Engineer: A glutamate on a target helix, with hydrogen bonds converging on it from the heavy chain, is the most distinctive residue of this site. The target is a bacterial DUF6948 domain-containing protein, and the binder is an antibody Fv.

Target sequence: MIGKTCIIRTNSAGVFLGTVKERKGKEVLLTDARRIWYWDGAATLSQLANEGTSKPGNCKFPAPVAEVLLTEAIEIIPATEAAIASIAAVPAWKK

Starting design: VH: QVQLKESGPGLVAPSQSLSITCTVSGFSLTSYWVHWVRQPPGKGLEWLGVIFTKGETAYNSALMSRLSINRDNSKSQVFLKLNSLQTDDTAIYYCARGDLRKRFALDYWGQGTLVTVSA VL: DIQMTQSPASLSASVGETVTITCRASENIGSLLAWYQHKQGKSPQLLVYNADNLAEGVPSRFSGSGSGTQFSLKINSLQPEDFGSYYCQHTLLLPITFGGGTKLEIK

The two are predicted to dock like this:
Amino acid sequence: MIGKTCIIRTNSAGVFLGTVKERKGKEVLLTDARRIWYWDGAATLSQLANEGTSKPGNCKFPAPVAEVLLTEAIEIIPATEAAIASIAAVPAWKK
Amino acid sequence: QVQLKESGPGLVAPSQSLSITCTVSGFSLTSYWVHWVRQPPGKGLEWLGVIFTKGETAYNSALMSRLSINRDNSKSQVFLKLNSLQTDDTAIYYCARGDLRKRFALDYWGQGTLVTVSA
Amino acid sequence: DIQMTQSPASLSASVGETVTITCRASENIGSLLAWYQHKQGKSPQLLVYNADNLAEGVPSRFSGSGSGTQFSLKINSLQPEDFGSYYCQHTLLLPITFGGGTKLEIK
Repeated sequence: MIGKTCIIRTNSAGVFLGTVKERKGKEVLLTDARRIWYWDGAATLSQLANEGTSKPGNCKFPAPVAEVLLTEAIEIIPATEAAIASIAAVPAWKK
Repeated sequence: QVQLKESGPGLVAPSQSLSITCTVSGFSLTSYWVHWVRQPPGKGLEWLGVIFTKGETAYNSALMSRLSINRDNSKSQVFLKLNSLQTDDTAIYYCARGDLRKRFALDYWGQGTLVTVSA
Repeated sequence: DIQMTQSPASLSASVGETVTITCRASENIGSLLAWYQHKQGKSPQLLVYNADNLAEGVPSRFSGSGSGTQFSLKINSLQPEDFGSYYCQHTLLLPITFGGGTKLEIK
């Protein structure tokens, strides 16, 4: 997992896409991390990680942050290069 | 100075296998993707598959049972293999470059190589 | 899979004219569309990506526009070297698919 770009579901802080820098127990330090607040165009996080989104305009992903420490990760799914390319098309969500 | 060049067999008999080599220069296969696209005579372009920077592949589902893409990074070569050829596999075969910045757009193409599948 | 429909299939025009080629996607693809030029005996060449971004080295007389399901490639003041075939392609997801092409011929 270290050095791979992954989708991470947390127990209570939602879902992220980021590059895994460190892992210790349930803690995951991500770099270039982007919150997946709401996604469309994929049935599950598994599909999102394998294929990306067919509806990037409907997704709500904020701009990335440089680092985030997730204190309670519950699943970590490596993303394919195809999925990373697809997710990169999602515009930054801001108010 | 980015270049891709396909080299293939020209004429192949039905039921045999097609092998085409794409030789690239001006970029590294560990930094860019290579796609394969074909064009049957008088028809449109058909995407066949891609090999990504870390060697993962994705294939056109209609062909995936017969198709494989491999590479040799040290020789700057990408290989297309298509098994169980039929006459409707006759086409000009292209390799083309992509990367994350342009998503799935193909910024440089080879000149193509004609493969004819005929008895 | 996303189907791309180009029109017209062929087009005759004179040097100096302005032409427009259109492309329709079967689903909303946002701005994720590329245009290619393919002259006989040559490699295909990327003209436009992300619907309206001109690729490096492409003359400014080419422009792309559109979003969602309707897209256009416009060629201002046609030059002799512009005659050939043009293809659109969506860049939304794999598998990528192409339009059927437009052959641009000298009148």

What surrounds that glutamate?

Analyst: It is E81, followed along the helix by A82, I84, A85, A88 and A89. The light chain also meets a stretch from G52 to P56. H: and L: mark the heavy and light chains, target residues have no prefix, and numbering is sequential along each chain. All structures and substitution effects here are computed predictions, not measurements.

Engineer: The first round combines H:E56D, H:R101M and L:L93G. H:E56 sits near the like-charged E81, H:R101 has no lasting contact, and L:L93 rests on G52, T53 and S54. What happens?

Analyst: The set is predicted to weaken binding greatly, and no reliable pose emerges. Glycine removes the side chain covering that loop, a plausible cost, though the other substitutions may share the blame.

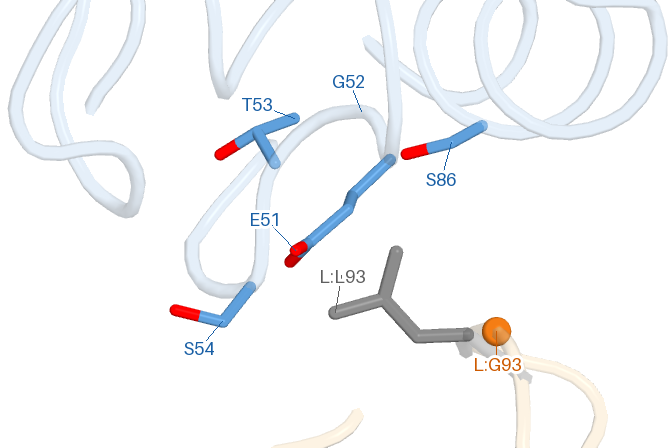
L:L93G near G52, T53 and S54, overlaid on the earlier pose, with the old side chain gray, the new orange and target residues blue. Only one of the repeated predictions is pictured each time, with dashes for its possible hydrogen bonds; the text follows the consensus of the predictions, so the two can differ.

Engineer: What about H:W33F, H:F104L and L:L92W? H:W33 hydrogen-bonds to E81 and lies against A85, H:F104 covers A82 and A85, and L:L92 meets S54 and P56.

Analyst: These are expected to hurt badly. The pose is uncertain, but the helix may miss the larger rings, and tryptophan may crowd P56.

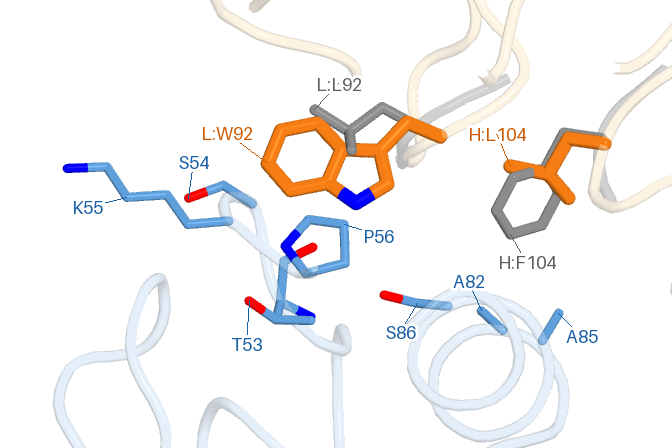
L:L92W and H:F104L near S54, P56, A82 and A85, overlaid on the earlier pose.

Engineer: And H:L100F, H:F104V and L:L92M? H:L100 touches I84 and A85, and the other two have the contacts just described.

Analyst: Predicted binding is much weaker, again without a settled pose. Alanines offer little side chain to grip, so exchanging large and small residues over them may spoil a close fit.

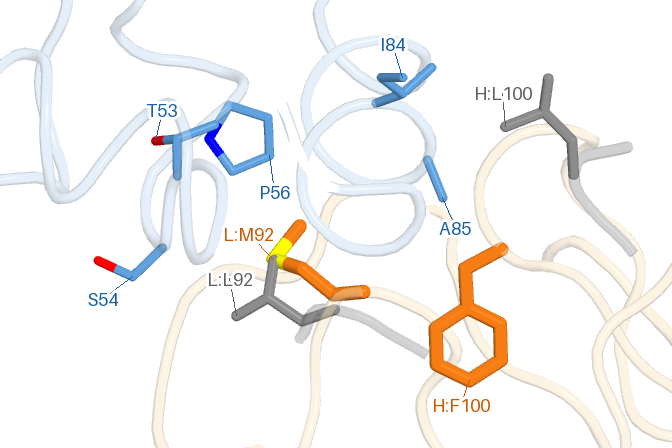
L:L92M and H:L100F near S54, P56, I84 and A85, overlaid on the earlier pose.

Engineer: Next come H:A58E, H:L100I and L:G30E. Only H:L100, on I84 and A85, has steady contacts beforehand.

Analyst: Together they are predicted to strengthen binding, and this becomes the working design. H:I100 keeps the leucine's partners, and H:E58 has no steady partner. L:E30 reaches P56 and hydrogen-bonds to the G57 backbone. H:W33 and H:T53 now press against E81, while H:E56 no longer sits close to its charge. The added light-chain anchor is a plausible reason, but it is not isolated.

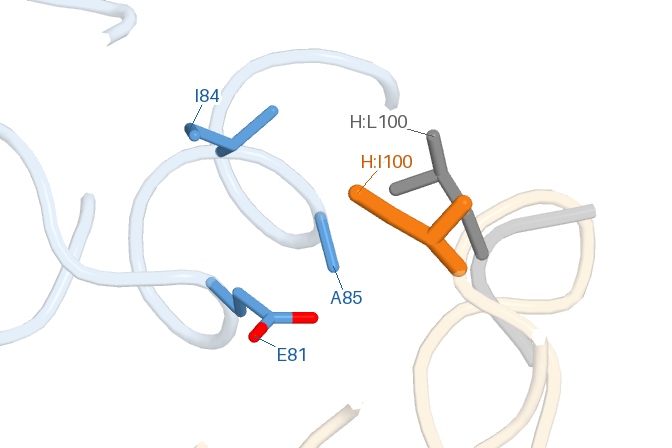
H:L100I beside E81, I84 and A85.

Engineer: From there, what of H:W33F, H:K54G and H:F104Y? H:W33 bonds to E81 and contacts A85, H:K54 bonds to E81 through its backbone, and H:F104 covers A82 and A85.

Analyst: They are expected to hurt severely, leaving no dependable pose. Tyrosine's hydroxyl may be poorly accommodated over the alanines.

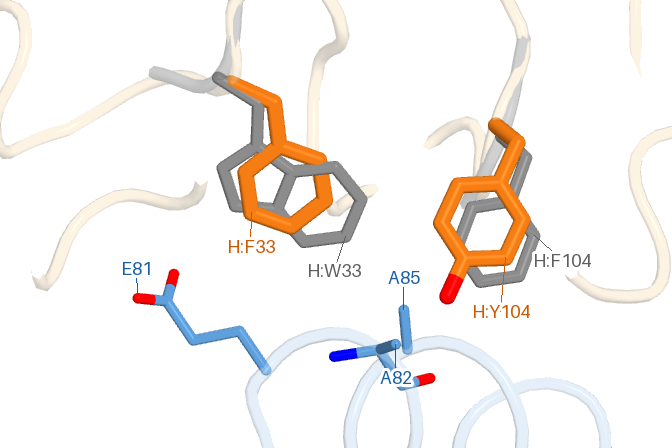
H:F104Y and H:W33F near E81, A82 and A85, overlaid on the earlier pose.

Engineer: Suppose only H:W33F and H:K54G change, at those same contacts with E81 and A85.

Analyst: The pair is still predicted to weaken binding greatly, so the damage does not require the tyrosine. H:G54 keeps the backbone bond, but H:F33 touches only A85. The pose shifts, and L:L32 leaves A89. A smaller ring or a more flexible glycine-containing loop could be responsible.

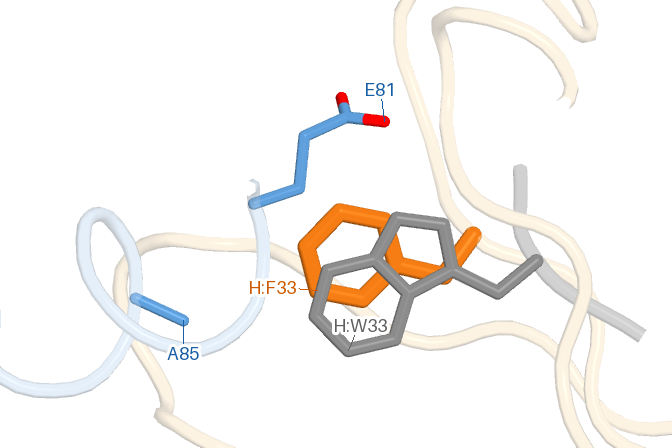
H:W33F beside E81 and A85.

Engineer: How about H:F52P, H:F104W and L:L92S? H:F52 lies on E81 and A82, H:F104 on A82 and A85, and L:L92 on S54 and P56.

Analyst: Binding is predicted to weaken sharply, with no clear placement. Proline and serine give up hydrophobic surface, while tryptophan may be too bulky.

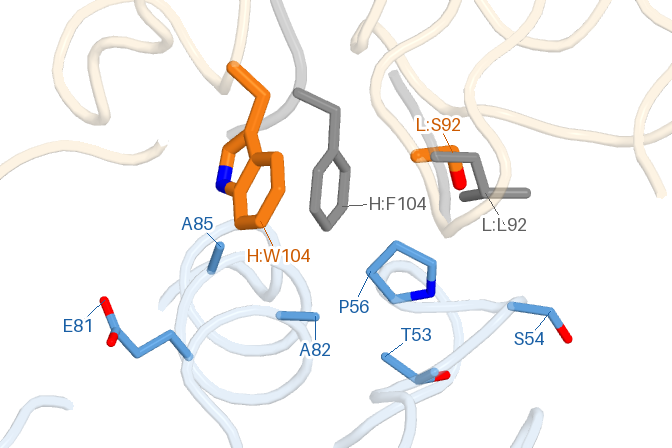
H:F104W and L:L92S near S54, P56, A82 and A85, overlaid on the earlier pose.

Engineer: Then H:F52N, H:T53N and H:F104M? Both phenylalanines touch A82, and H:T53 bonds to E81 through its backbone and side chain.

Analyst: This round is also expected to hurt badly, and its pose is unresolved. Both flat rings over A82 disappear, and asparagine may not reproduce the geometry of threonine's hydroxyl.

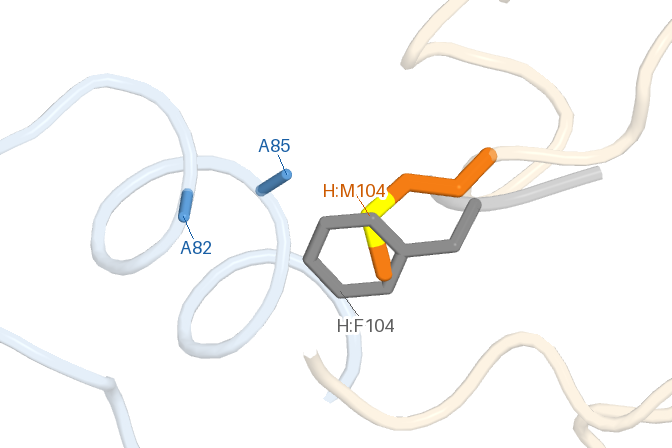
H:F104M near A82 and A85, overlaid on the earlier pose.

Engineer: Consider H:R103K, L:L92S and L:L93P. H:R103 now lies along A85 and A89, while the leucines cover G52, T53, S54 and P56.

Analyst: The prediction is for far weaker binding. The antibody shifts: L:S92 bonds to the A85 backbone, L:P93 meets S86 and A89, and L:E30 reaches P91 and A92. H:K103 has no lasting contact, H:W33 and H:I100 leave A85, and H:K54 loses its bond to E81. The leucines may help hold the original alignment, whose loss the new contacts apparently cannot offset.

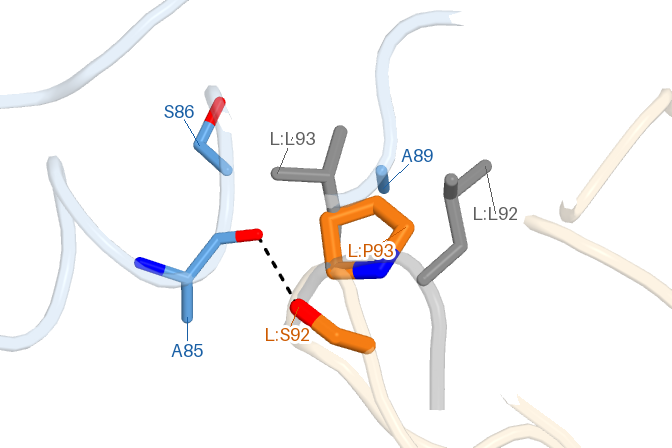
L:L93P and L:L92S beside A85, S86 and A89, with the old binder overlaid on the new pose.

Engineer: What do H:F52K, L:E30N and L:L32W do? H:F52 contacts E81 and A82, L:E30 holds P56 and G57, and L:L32 touches A89.

Analyst: They are predicted to weaken binding drastically, with no trustworthy pose. Lysine could in principle pair with E81, but it sacrifices the ring. Asparagine may fall short of G57, and tryptophan may crowd A89.

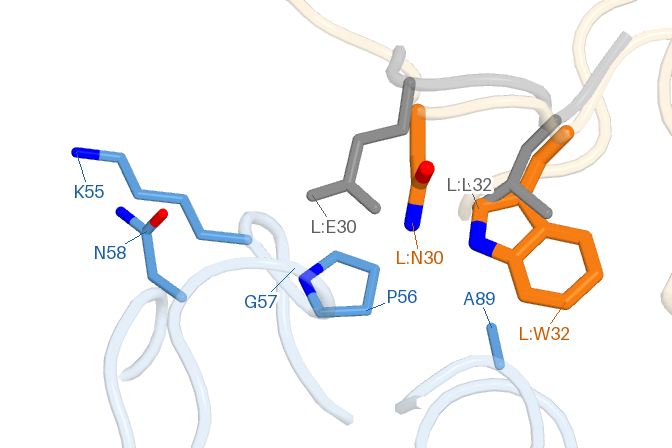
L:L32W and L:E30N near P56, G57 and A89, overlaid on the earlier pose.

Engineer: And H:I100V, L:E30Y and L:L93F? The old residues contact I84 and A85, P56 and G57, and G52 through S54, respectively.

Analyst: These are expected to hurt a great deal. H:V100 keeps A85 but misses I84. L:Y30 lies across K55, P56 and G57 without the hydrogen bond, and L:F93 retains only S54. Reach and shape seem to matter more than hydrophobicity alone.

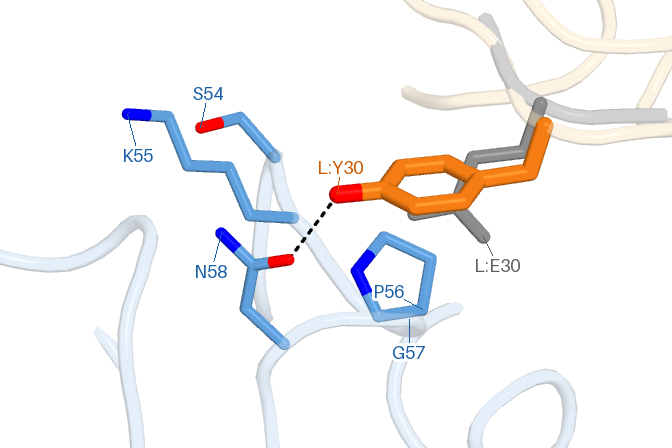
L:E30Y beside K55, P56 and G57.

Engineer: Take L:L32M, L:L92R and L:L93D, replacing the leucine on A89 and those along G52 to P56.

Analyst: Much weaker binding is predicted, and the placement is uncertain. Burying charged groups where leucines sat probably costs hydration without providing good partners.

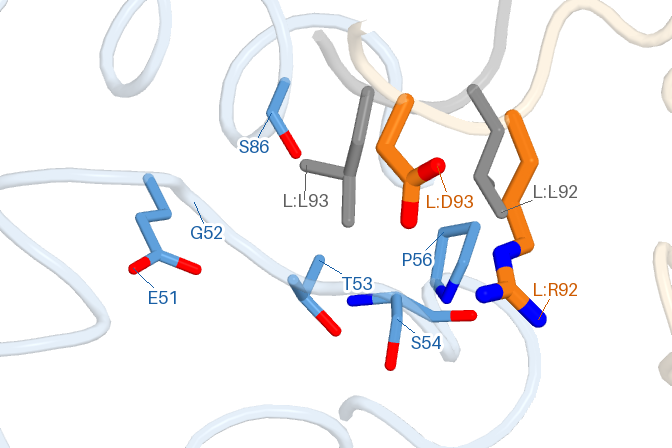
L:L92R and L:L93D near G52, T53, S54 and P56.

Engineer: What about H:W33F, H:I100L and L:L93G? H:W33 contacts E81 and A85, H:I100 contacts I84 and A85, and L:L93 covers G52 through S54.

Analyst: The combination is expected to hurt heavily. In a shifted pose, H:F33 keeps only A85, H:L100 trades I84 for A88, and L:G93 loses steady contact. H:G55 gains a backbone bond to E81, but H:F104 leaves A82 and L:L32 leaves A89. Shrinking side chains on both chains may loosen the fit.

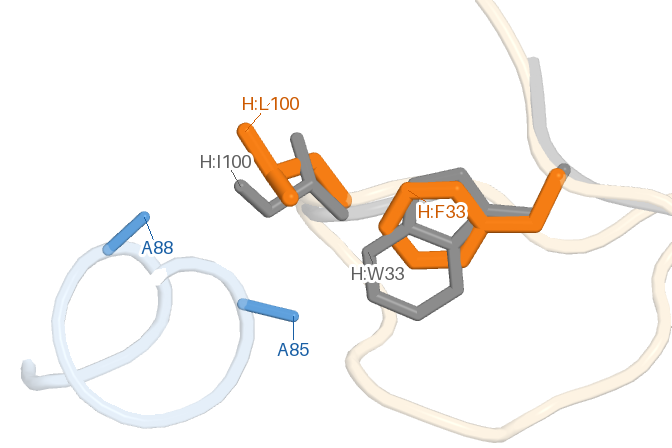
H:I100L and H:W33F beside A85 and A88, with the old binder overlaid on the new pose.

Engineer: Now pair H:G55A with H:I100L. H:G55 has no steady contact in the working design, and H:I100 sits on I84 and A85.

Analyst: This is predicted to strengthen binding and becomes the working design. H:L100 spans I84, A85 and A88, while H:A55 just grazes E81. H:K54 settles against E81, and H:E56 bonds to its backbone despite their like charges. H:W33 loses its contacts with E81, so that hydrogen bond appears dispensable. Alanine may steady the loop, though either substitution could contribute.

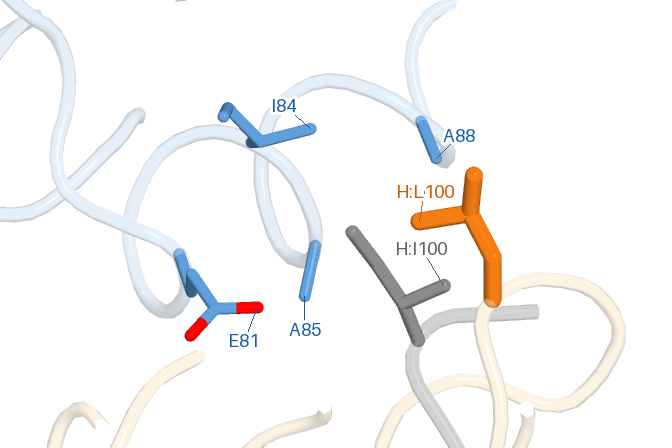
H:I100L beside E81, I84, A85 and A88.

Engineer: How do H:L100I, H:R103V and L:I96V fare? H:L100 spans I84, A85 and A88, H:R103 touches A85, A88 and A89, and L:I96 has no steady partner.

Analyst: They are expected to help and are carried into the working design. H:I100 keeps the same partners, H:V103 touches only A89, and L:V96 remains without steady contact. The contacts do not explain the gain, though a compact nonpolar residue may suit the alanine surface better than arginine.

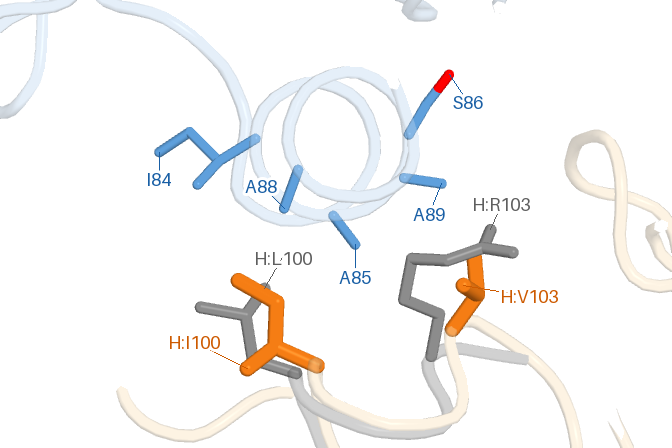
H:L100I and H:R103V beside I84, A85, A88 and A89.

Engineer: And L:L32I with L:L92W? L:L32 now only brushes P56 and A89, while L:L92 rests on S54 and P56.

Analyst: The pair is predicted to weaken binding greatly, with no reliable pose. Tryptophan may again crowd P56, although isoleucine's different branching could also disturb the fit.

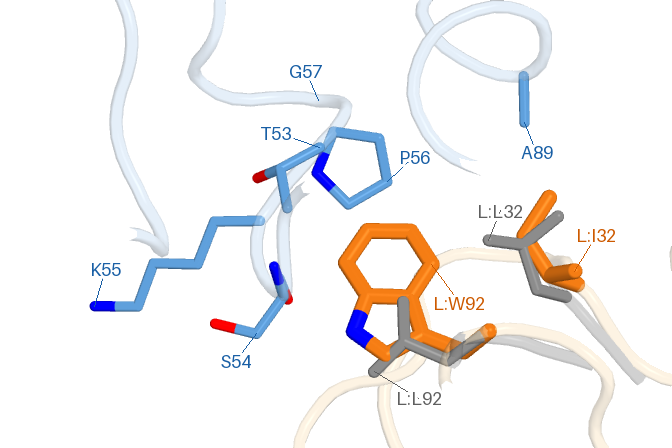
L:L92W and L:L32I near S54, P56 and A89, overlaid on the earlier pose.

Engineer: Which design comes out best overall?

Analyst: The working design from round fifteen, carrying H:G55A, H:A58E, H:L100I, H:R103V, L:G30E and L:I96V. It is predicted to bind far more strongly than the start, with a confidently modelled interface in which H:E58 also contacts A82.

Its sequence: VH: QVQLKESGPGLVAPSQSLSITCTVSGFSLTSYWVHWVRQPPGKGLEWLGVIFTKAETEYNSALMSRLSINRDNSKSQVFLKLNSLQTDDTAIYYCARGDIRKVFALDYWGQGTLVTVSA VL: DIQMTQSPASLSASVGETVTITCRASENIESLLAWYQHKQGKSPQLLVYNADNLAEGVPSRFSGSGSGTQFSLKINSLQPEDFGSYYCQHTLLLPVTFGGGTKLEIK

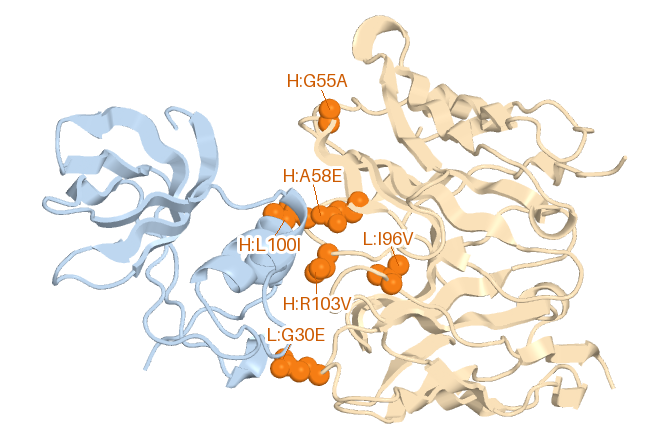
The whole final complex, with the target pale blue, the binder pale orange and side chains that differ from the start as orange spheres.

Engineer: So what does this target want from a binder?

Analyst: The predictions favor hydrogen bonds to E81 from H:T53, the H:K54 backbone and H:E56. They favor aromatic cover over A82 and A85 from H:F52, H:F104 and H:W33, isoleucine or leucine at H:100 to reach I84, and a compact valine at H:103 against A89. On the light chain, they favor glutamate at L:30 reaching the G57 backbone, and leucines at L:92 and L:93 along G52 to P56.

They disfavor combinations that resize those rings, shorten H:100, replace L:L32, or put tiny, bulky or charged residues at L:92 and L:93. Every round changes several residues together, so these preferences for individual positions remain inferences.